# Mutating a minibinder against an HTH merR-type domain-containing protein

The target is an HTH merR-type domain-containing protein.

Target sequence: MLTIGDLSRTTGVKVPTIRYYEQMGLLSPPERSEGNQRRYSKSEQERLSFIRHARDLGLTIEAIRELIELSQHPEKPCAEADKIAAEQLVTIRQKIERLKKLEAELERISTHCHSNQVRDCYVIRALANHDMCATEHD

Starting binder: SRELFEELAKNPKAREVVEKFIEEAKKYTDVDKADDVLLKYFLEFMKIALGPGPYTADEVEEAFEVFAALIAQDPEFVNFLKENNPELYELLFQ

Predicted complex (target, then binder):
């Protein structure tokens, strides 16, 4: 059995976030010790780690709730979980495409000639002018 | 965020929630009893700071940092926690 502090350290989830997830019903209410301290089982630690990983993948709280509920019904078809994952995959792919465009823009900007003063700096001018793609004005 | 802190520091509803938390938390030296009070007022604070939920983990953590920073503006309460409820002090400020 873990204290809330131990649970926080082992999962990397901060205490106020753990307490918020309890209020949202994503974690079971903890047991209380004789000294009225909250005690968490290994099962609760594993669930919190699952929630943290799902949050890191960008899933919404509601999507995480659905996945937890499905995990409690192993007889149900996996298609509902697959749909949740597939929708997030589309979202992630769109973010990757935007990041690839940003990478290309920074690469273009960073390889231009450097100047000694900020007023002549291509990096500063490119950021100030969003439409300054393939055009140089130096 | 500093911008959120400055906005909420002058928000009367946010200040009232912080003041009510401080008043109630003084009644306890046991962190688990005080933690129920903390959660109650922190949930109310998040509604003021962020609007209705649900919230992301980053939003909850940022809101808690601001809540704790506003509480820290009462040095008598901070000293009270250090002396009488060091576990709650750790939860708020570590």
């Amino acid at each position: 059995m873990l204290t809330i502090g131990d649970l926080s350290r082992t999962t990397g989830v901060k205490v106020p976030t753990i307490r918020y997830y309890e209020q949202m019903g994503l974690l079971s209410p903890p047991e209380r010790s004789e000294g009225n301290q909250r005690r968490y089982s290994k099962s609760e630690q594993e669930r919190l780690s699952f929630i943290r990983h799902a949050r890191d993948l960008g899933l919404t709280i509601e999507a995480i709730r659905e996945l937890i509920e499905l995990s409690q019904h192993p007889e149900k078809p996996c298609a509902e979980a697959d749909k949740i994952a597939a929708e997030q995959l589309v979202t992630i792919r769109q973010k990757i495409e935007r990041l690839k465009k940003l990478e290309a823009e920074l690469e273009r900007i960073s390889t231009h000639c450097h100047s000694n003063q900020v007023r002549d700096c291509y990096v500063i001018r490119a950021l100030a002018n969003h439409d300054m793609c393939a055009t140089e004005h130096d | 965020s500093r911008e959120l802190f400055e906005e909420l520091a002058k928000n009367p509803k946010a200040r009232e929630v912080v003041e009510k938390f401080i008043e109630e938390a003084k009644k306890y030296t046991d962190v688990d009893k005080a933690d129920d009070v903390l959660l109650k007022y922190f949930l109310e604070f998040m509604k003021i700071a962020l609007g209705p939920g649900p919230y992301t983990a980053d939003e909850v953590e940022e809101a808690f940092e601001v809540f704790a920073a506003l509480i820290a503006q009462d040095p008598e309460f901070v000293n009270f926690l250090k002396e009488n409820n060091p576990e709650l002090y750790e939860l708020l400020f570590q």

All structures and binding changes here come from a model's assessment of each variant's interface, not from experiment.

1. What does D36W do in the binder's third helix? It brings a large predicted loss, so the starting design stays. The aspartate forms salt bridges with target R19, R32 and R38, whereas the mutant cannot be placed reliably on the target. A bulky, neutral ring is probably a poor replacement for a negative charge among three arginines.

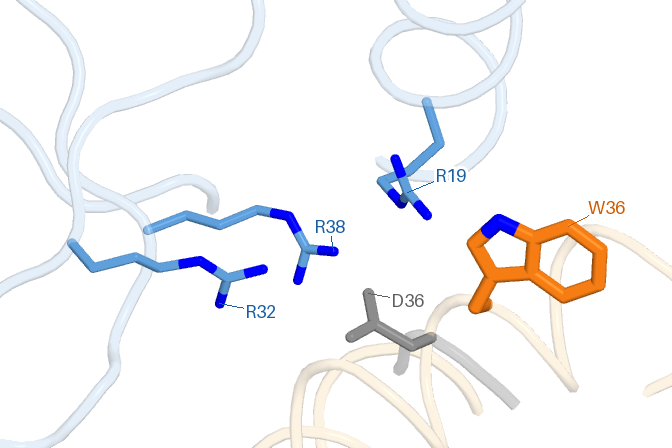
D36W near target R19, R32 and R38, with the old side chain in gray, the new one in orange and target residues in blue. In every panel, a dashed line is a polar contact in that particular model; the discussion ignores those that don't recur across predictions.

2. How do L39I, F64L and L91Y, in helices 3, 4 and 6, fare together? Predicted binding is improved, and all three substitutions carry forward. Each keeps its target partners and adds one: I39 gains Y20 alongside R19 and Q23, L64 gains K14 alongside P16, and Y91 gains I4 alongside V15. Elsewhere, binder Y55 trades its contacts with target Y20 for a backbone hydrogen bond to I61, and binder D36 loses its bridge to target R32. Broader packing may explain the gain, though no single substitution can be credited.

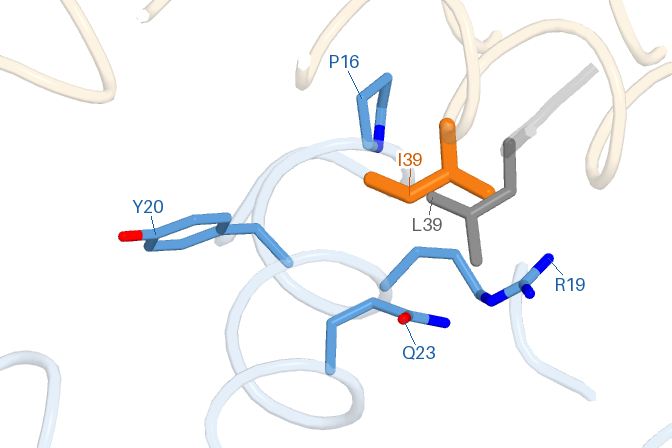
L39I with target P16, R19, Y20 and Q23.

3. What about D35V in helix 3 with the reversion Y91L? The pair is predicted to weaken binding sharply and is dropped. Binder D35 bridges to target R19 and R38, while Y91 rests against target I4 and V15. The mutant has no dependable bound structure. Valine cannot form salt bridges, a plausible cause, but removing the tyrosine may also contribute.

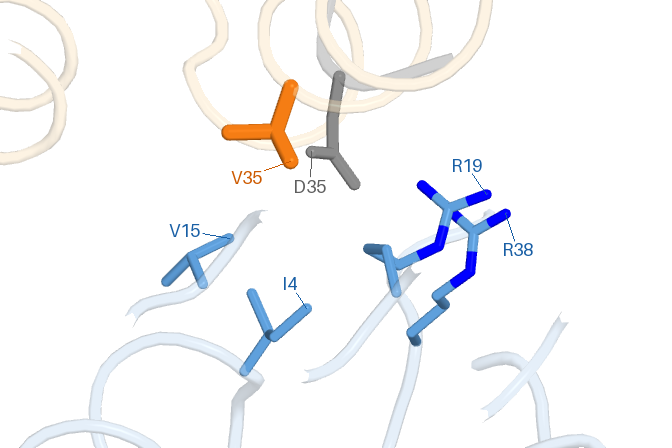
D35V, shown with target I4, V15, R19 and R38.

4. What comes of D36E, A57I and E90Y, in helices 3, 4 and 6? This mutant underperforms the best design so far in silico. The longer E36 keeps the salt bridge to target R38 but loses R19, and Y90 replaces a bridge to target R9 with packing. I57 adds target Y21 to its contact with R55, yet the binder loop's backbone bond to target I61 disappears. The extra packing apparently does not repay the lost polar contacts.

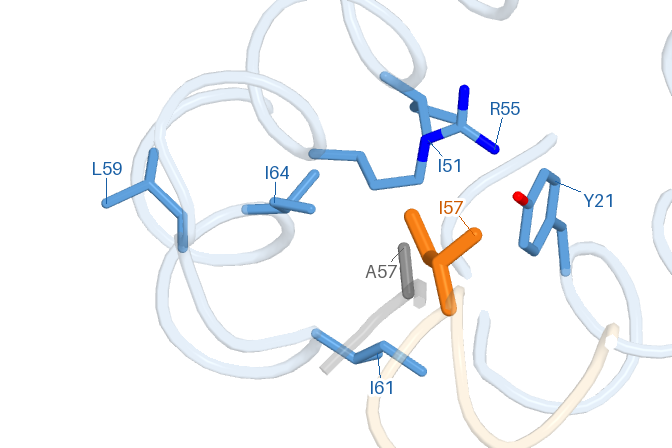
A57I among target Y21, I51, R55, L59, I61 and I64.

5. How does the loop between binder helices 3 and 4 respond to Y55E? The result is a predicted gain, making this the best design so far. Glutamate keeps the backbone hydrogen bond to target I61 and adds packing against T60, while neighboring binder P54 settles against target Y20 and I61. No new salt bridge appears, so the benefit may come from a better-seated loop.

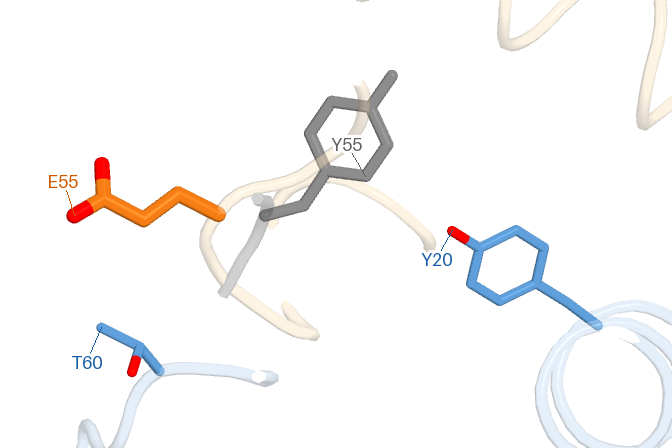
Y55E beside target Y20 and T60.

6. What happens with D35M in helix 3 plus L64R and E65D in helix 4? Predicted binding is greatly reduced, and the trio is discarded. Beforehand, binder D35 pairs with target R19 and R38, L64 lies against target K14 and P16, and E65 only grazes K14. Afterward, the model finds no convincing complex. Likely liabilities are the missing acid at 35 and a new positive charge beside the target's lysine.

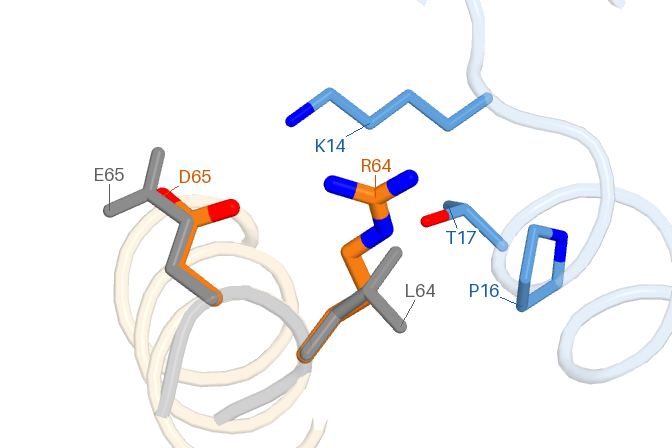
L64R and E65D overlaid on the earlier design's pose, with target K14, P16 and T17.

7. Does binding change with the loop reversion E55Y and E87D in helix 6? There is a predicted loss, so both glutamates stay. Position 87 has no lasting target contact with either side chain. Tyrosine at 55 keeps the backbone bond but loses target T60, and binder P54 loses target Y20 and I61. This undoes the fifth mutant's new contacts, pointing to the loop as the likely cause.

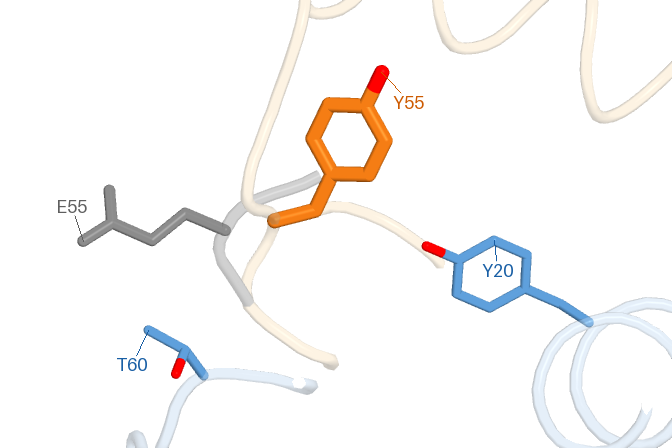
E55Y beside target Y20 and T60.

8. How does helix 3 take D32P and D36N? They are predicted to be deleterious, and neither is kept. Binder D32 touches target Q37 and bridges to R38, whereas proline merely brushes target G35. Asparagine at 36 still reaches target R19 and R38, but through hydrogen bonds instead of salt bridges. Charge seems to matter here, although proline could also disturb the helix.

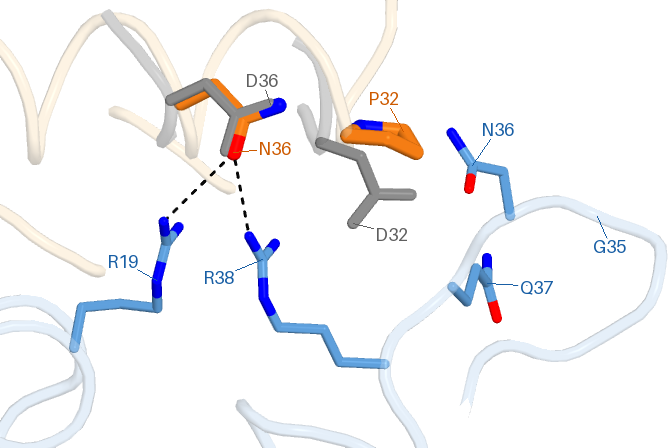
D36N and D32P with target R19, G35, N36, Q37 and R38.

9. What does Y91L do alone in helix 6? It reduces predicted binding, so tyrosine remains. Both side chains contact target V15, leaving no obvious local explanation. The losses lie elsewhere: binder D32 gives up its bridge to target R38, and binder F42 and E55 part from target P16 and T60, respectively. The larger ring may help set the binder's overall position.

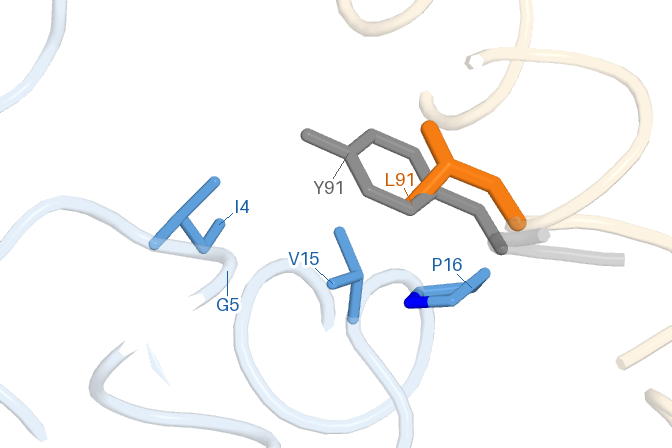
Y91L near target I4, G5, V15 and P16.

10. What if M46Y, L64V and Y91M change helices 3, 4 and 6 at once? The mutant falls behind the best design so far in silico. All three positions keep their target partners: Y20 for 46, K14 and P16 for 64, and V15 for 91. However, binder F42 shifts from target P16 to Y20, P54 leaves target I61, and E61 loses its hydrogen bond to target T17. The new shapes may unsettle the surrounding fit.

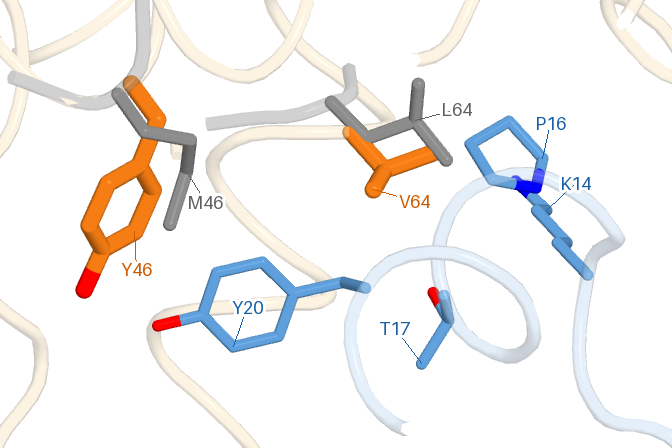
L64V and M46Y with target K14, P16, T17 and Y20.

11. Where do L38T, E61I and E90P, in the same three helices, lead? They give a large predicted loss and are set aside. In the best design so far, binder L38 covers target P16, E61 bonds to target T17 and R55, and E90 pairs with target R9. The mutant's placement is uncertain, but removing two salt-bridging acids and putting proline in a helix could each be costly.

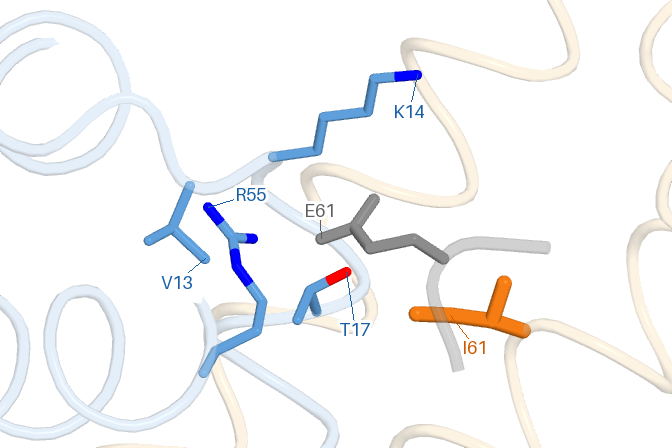
E61I overlaid on the earlier design's pose, with target V13, K14, T17 and R55.

12. And I39W in helix 3 with E61Q in helix 4? Predicted binding drops steeply, so neither carries forward. Binder I39 fits against target R19 and Q23, where tryptophan may be too large. Glutamine could still hydrogen-bond to target T17 but lacks the charge to pair with R55. Without a trustworthy mutant complex, both explanations remain inferences.

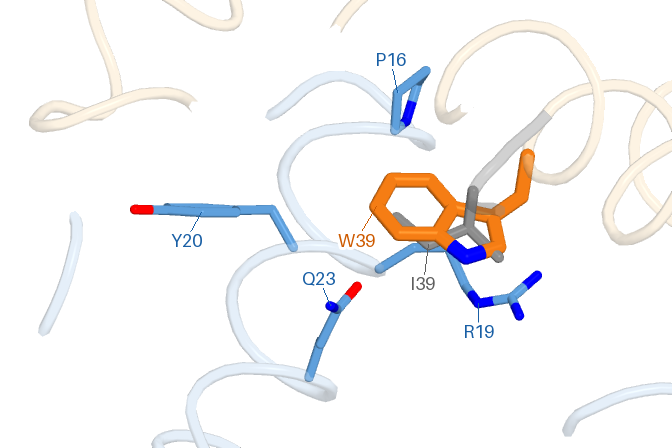
I39W with target P16, R19, Y20 and Q23.

13. What is the effect of L38F in helix 3? It is predicted to weaken binding, and leucine stays. Phenylalanine still meets target P16, but binder F42 loses its own contact there, while binder E55 and L64 lose target T60 and K14, respectively. The bigger ring probably crowds a patch that several side chains share.

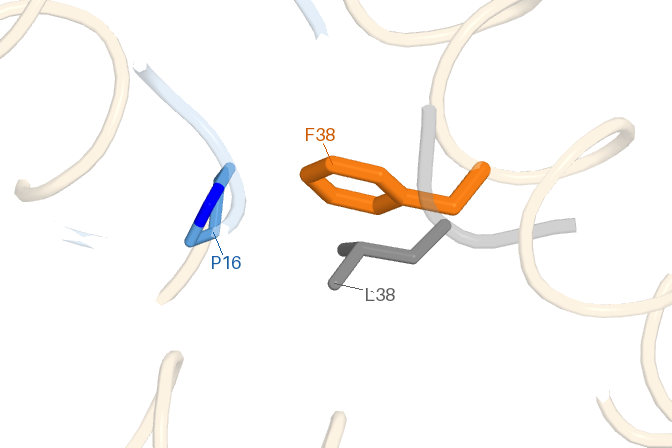
L38F next to target P16.

14. How do E61L and L64K play out in helix 4? They underperform badly in silico and are rejected. No reliable binding arrangement emerges. Leucine cannot reproduce the glutamate's polar bonds to target T17 and R55, and lysine puts a positive charge where L64 met target K14 and P16. Both changes plausibly work against this positively charged surface.

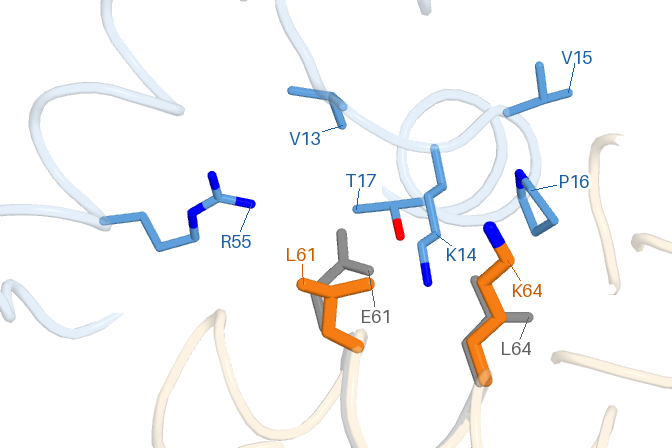
E61L and L64K overlaid on the earlier design's pose, with target V13, K14, V15, P16, T17 and R55.

15. What follows from M46L in helix 3 and A57G in helix 4? The pair is predicted to be beneficial and joins the best design so far. Leucine preserves the contact with target Y20. Alanine had leaned on target R55, while glycine only skims Y21, R55 and I61. Nearby, binder E61 gains packing against target K14 and a hydrogen bond to its backbone. Less bulk at 57 may let helix 4 sit better, though the two substitutions are not tested separately.

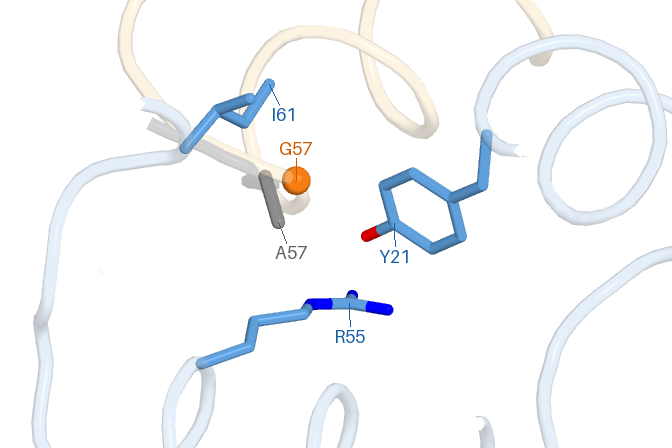
A57G near target Y21, R55 and I61.

16. Does A63L in helix 4 make a difference? Predicted binding is reduced, so alanine is retained. Neither residue touches the target consistently, so direct contacts do not explain the result. Binder D32, E55 and E61 lose hydrogen bonds to target R38, I61 and K14, respectively, hinting at an indirect shift.

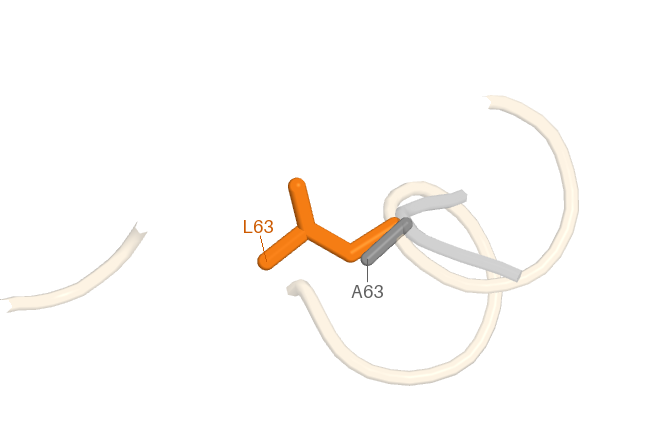
A63L, with no target residue close enough to draw.

The best design overall is the fifteenth mutant, carrying L39I, M46L, Y55E, A57G, F64L and L91Y. Its predicted binding is far better than the starting design's, and its interface is modelled with confidence.

Final binder: SRELFEELAKNPKAREVVEKFIEEAKKYTDVDKADDVLIKYFLEFLKIALGPGPETGDEVEEALEVFAALIAQDPEFVNFLKENNPELYEYLFQ

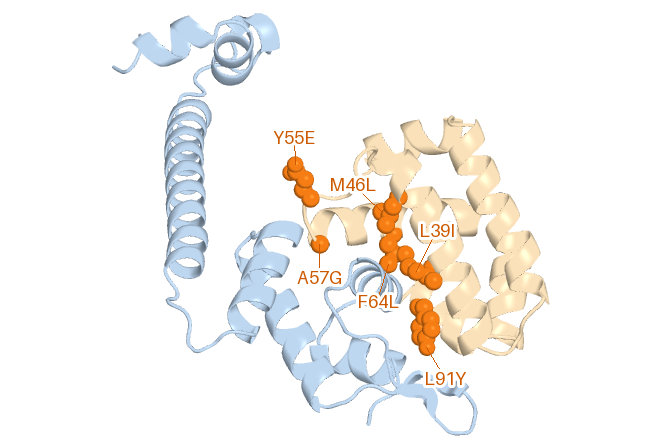
The final complex, with the target in pale blue, the binder in pale orange and side chains that differ from the start as orange spheres.

The predictions favor a binder that meets this target's arginines with acids. Binder D32, D35 and D36 serve the target's R19 and R38 patch, D58 and E61 pair with target R55, and E90 pairs with target R9. Every mutant that replaces one of these acids underperforms, although only position 36 is changed alone.

For packing, the predictions favor medium-sized hydrophobic side chains. Binder L38 and L64 join F42 around target P16, while binder I39, L43, L46 and V60 cover the surface formed by target T17, R19, Y20 and Q23. Tyrosine is preferred to leucine at binder position 91, against target I4 and V15. Glutamate is preferred to tyrosine at 55, where the loop's backbone bonds to target I61.

The changes to avoid, by these predictions, are removing the interface acids, adding bulk at binder positions 36, 38 or 63 and, less certainly, enlarging 39 or 57 or placing a positive charge at 64 beside target K14.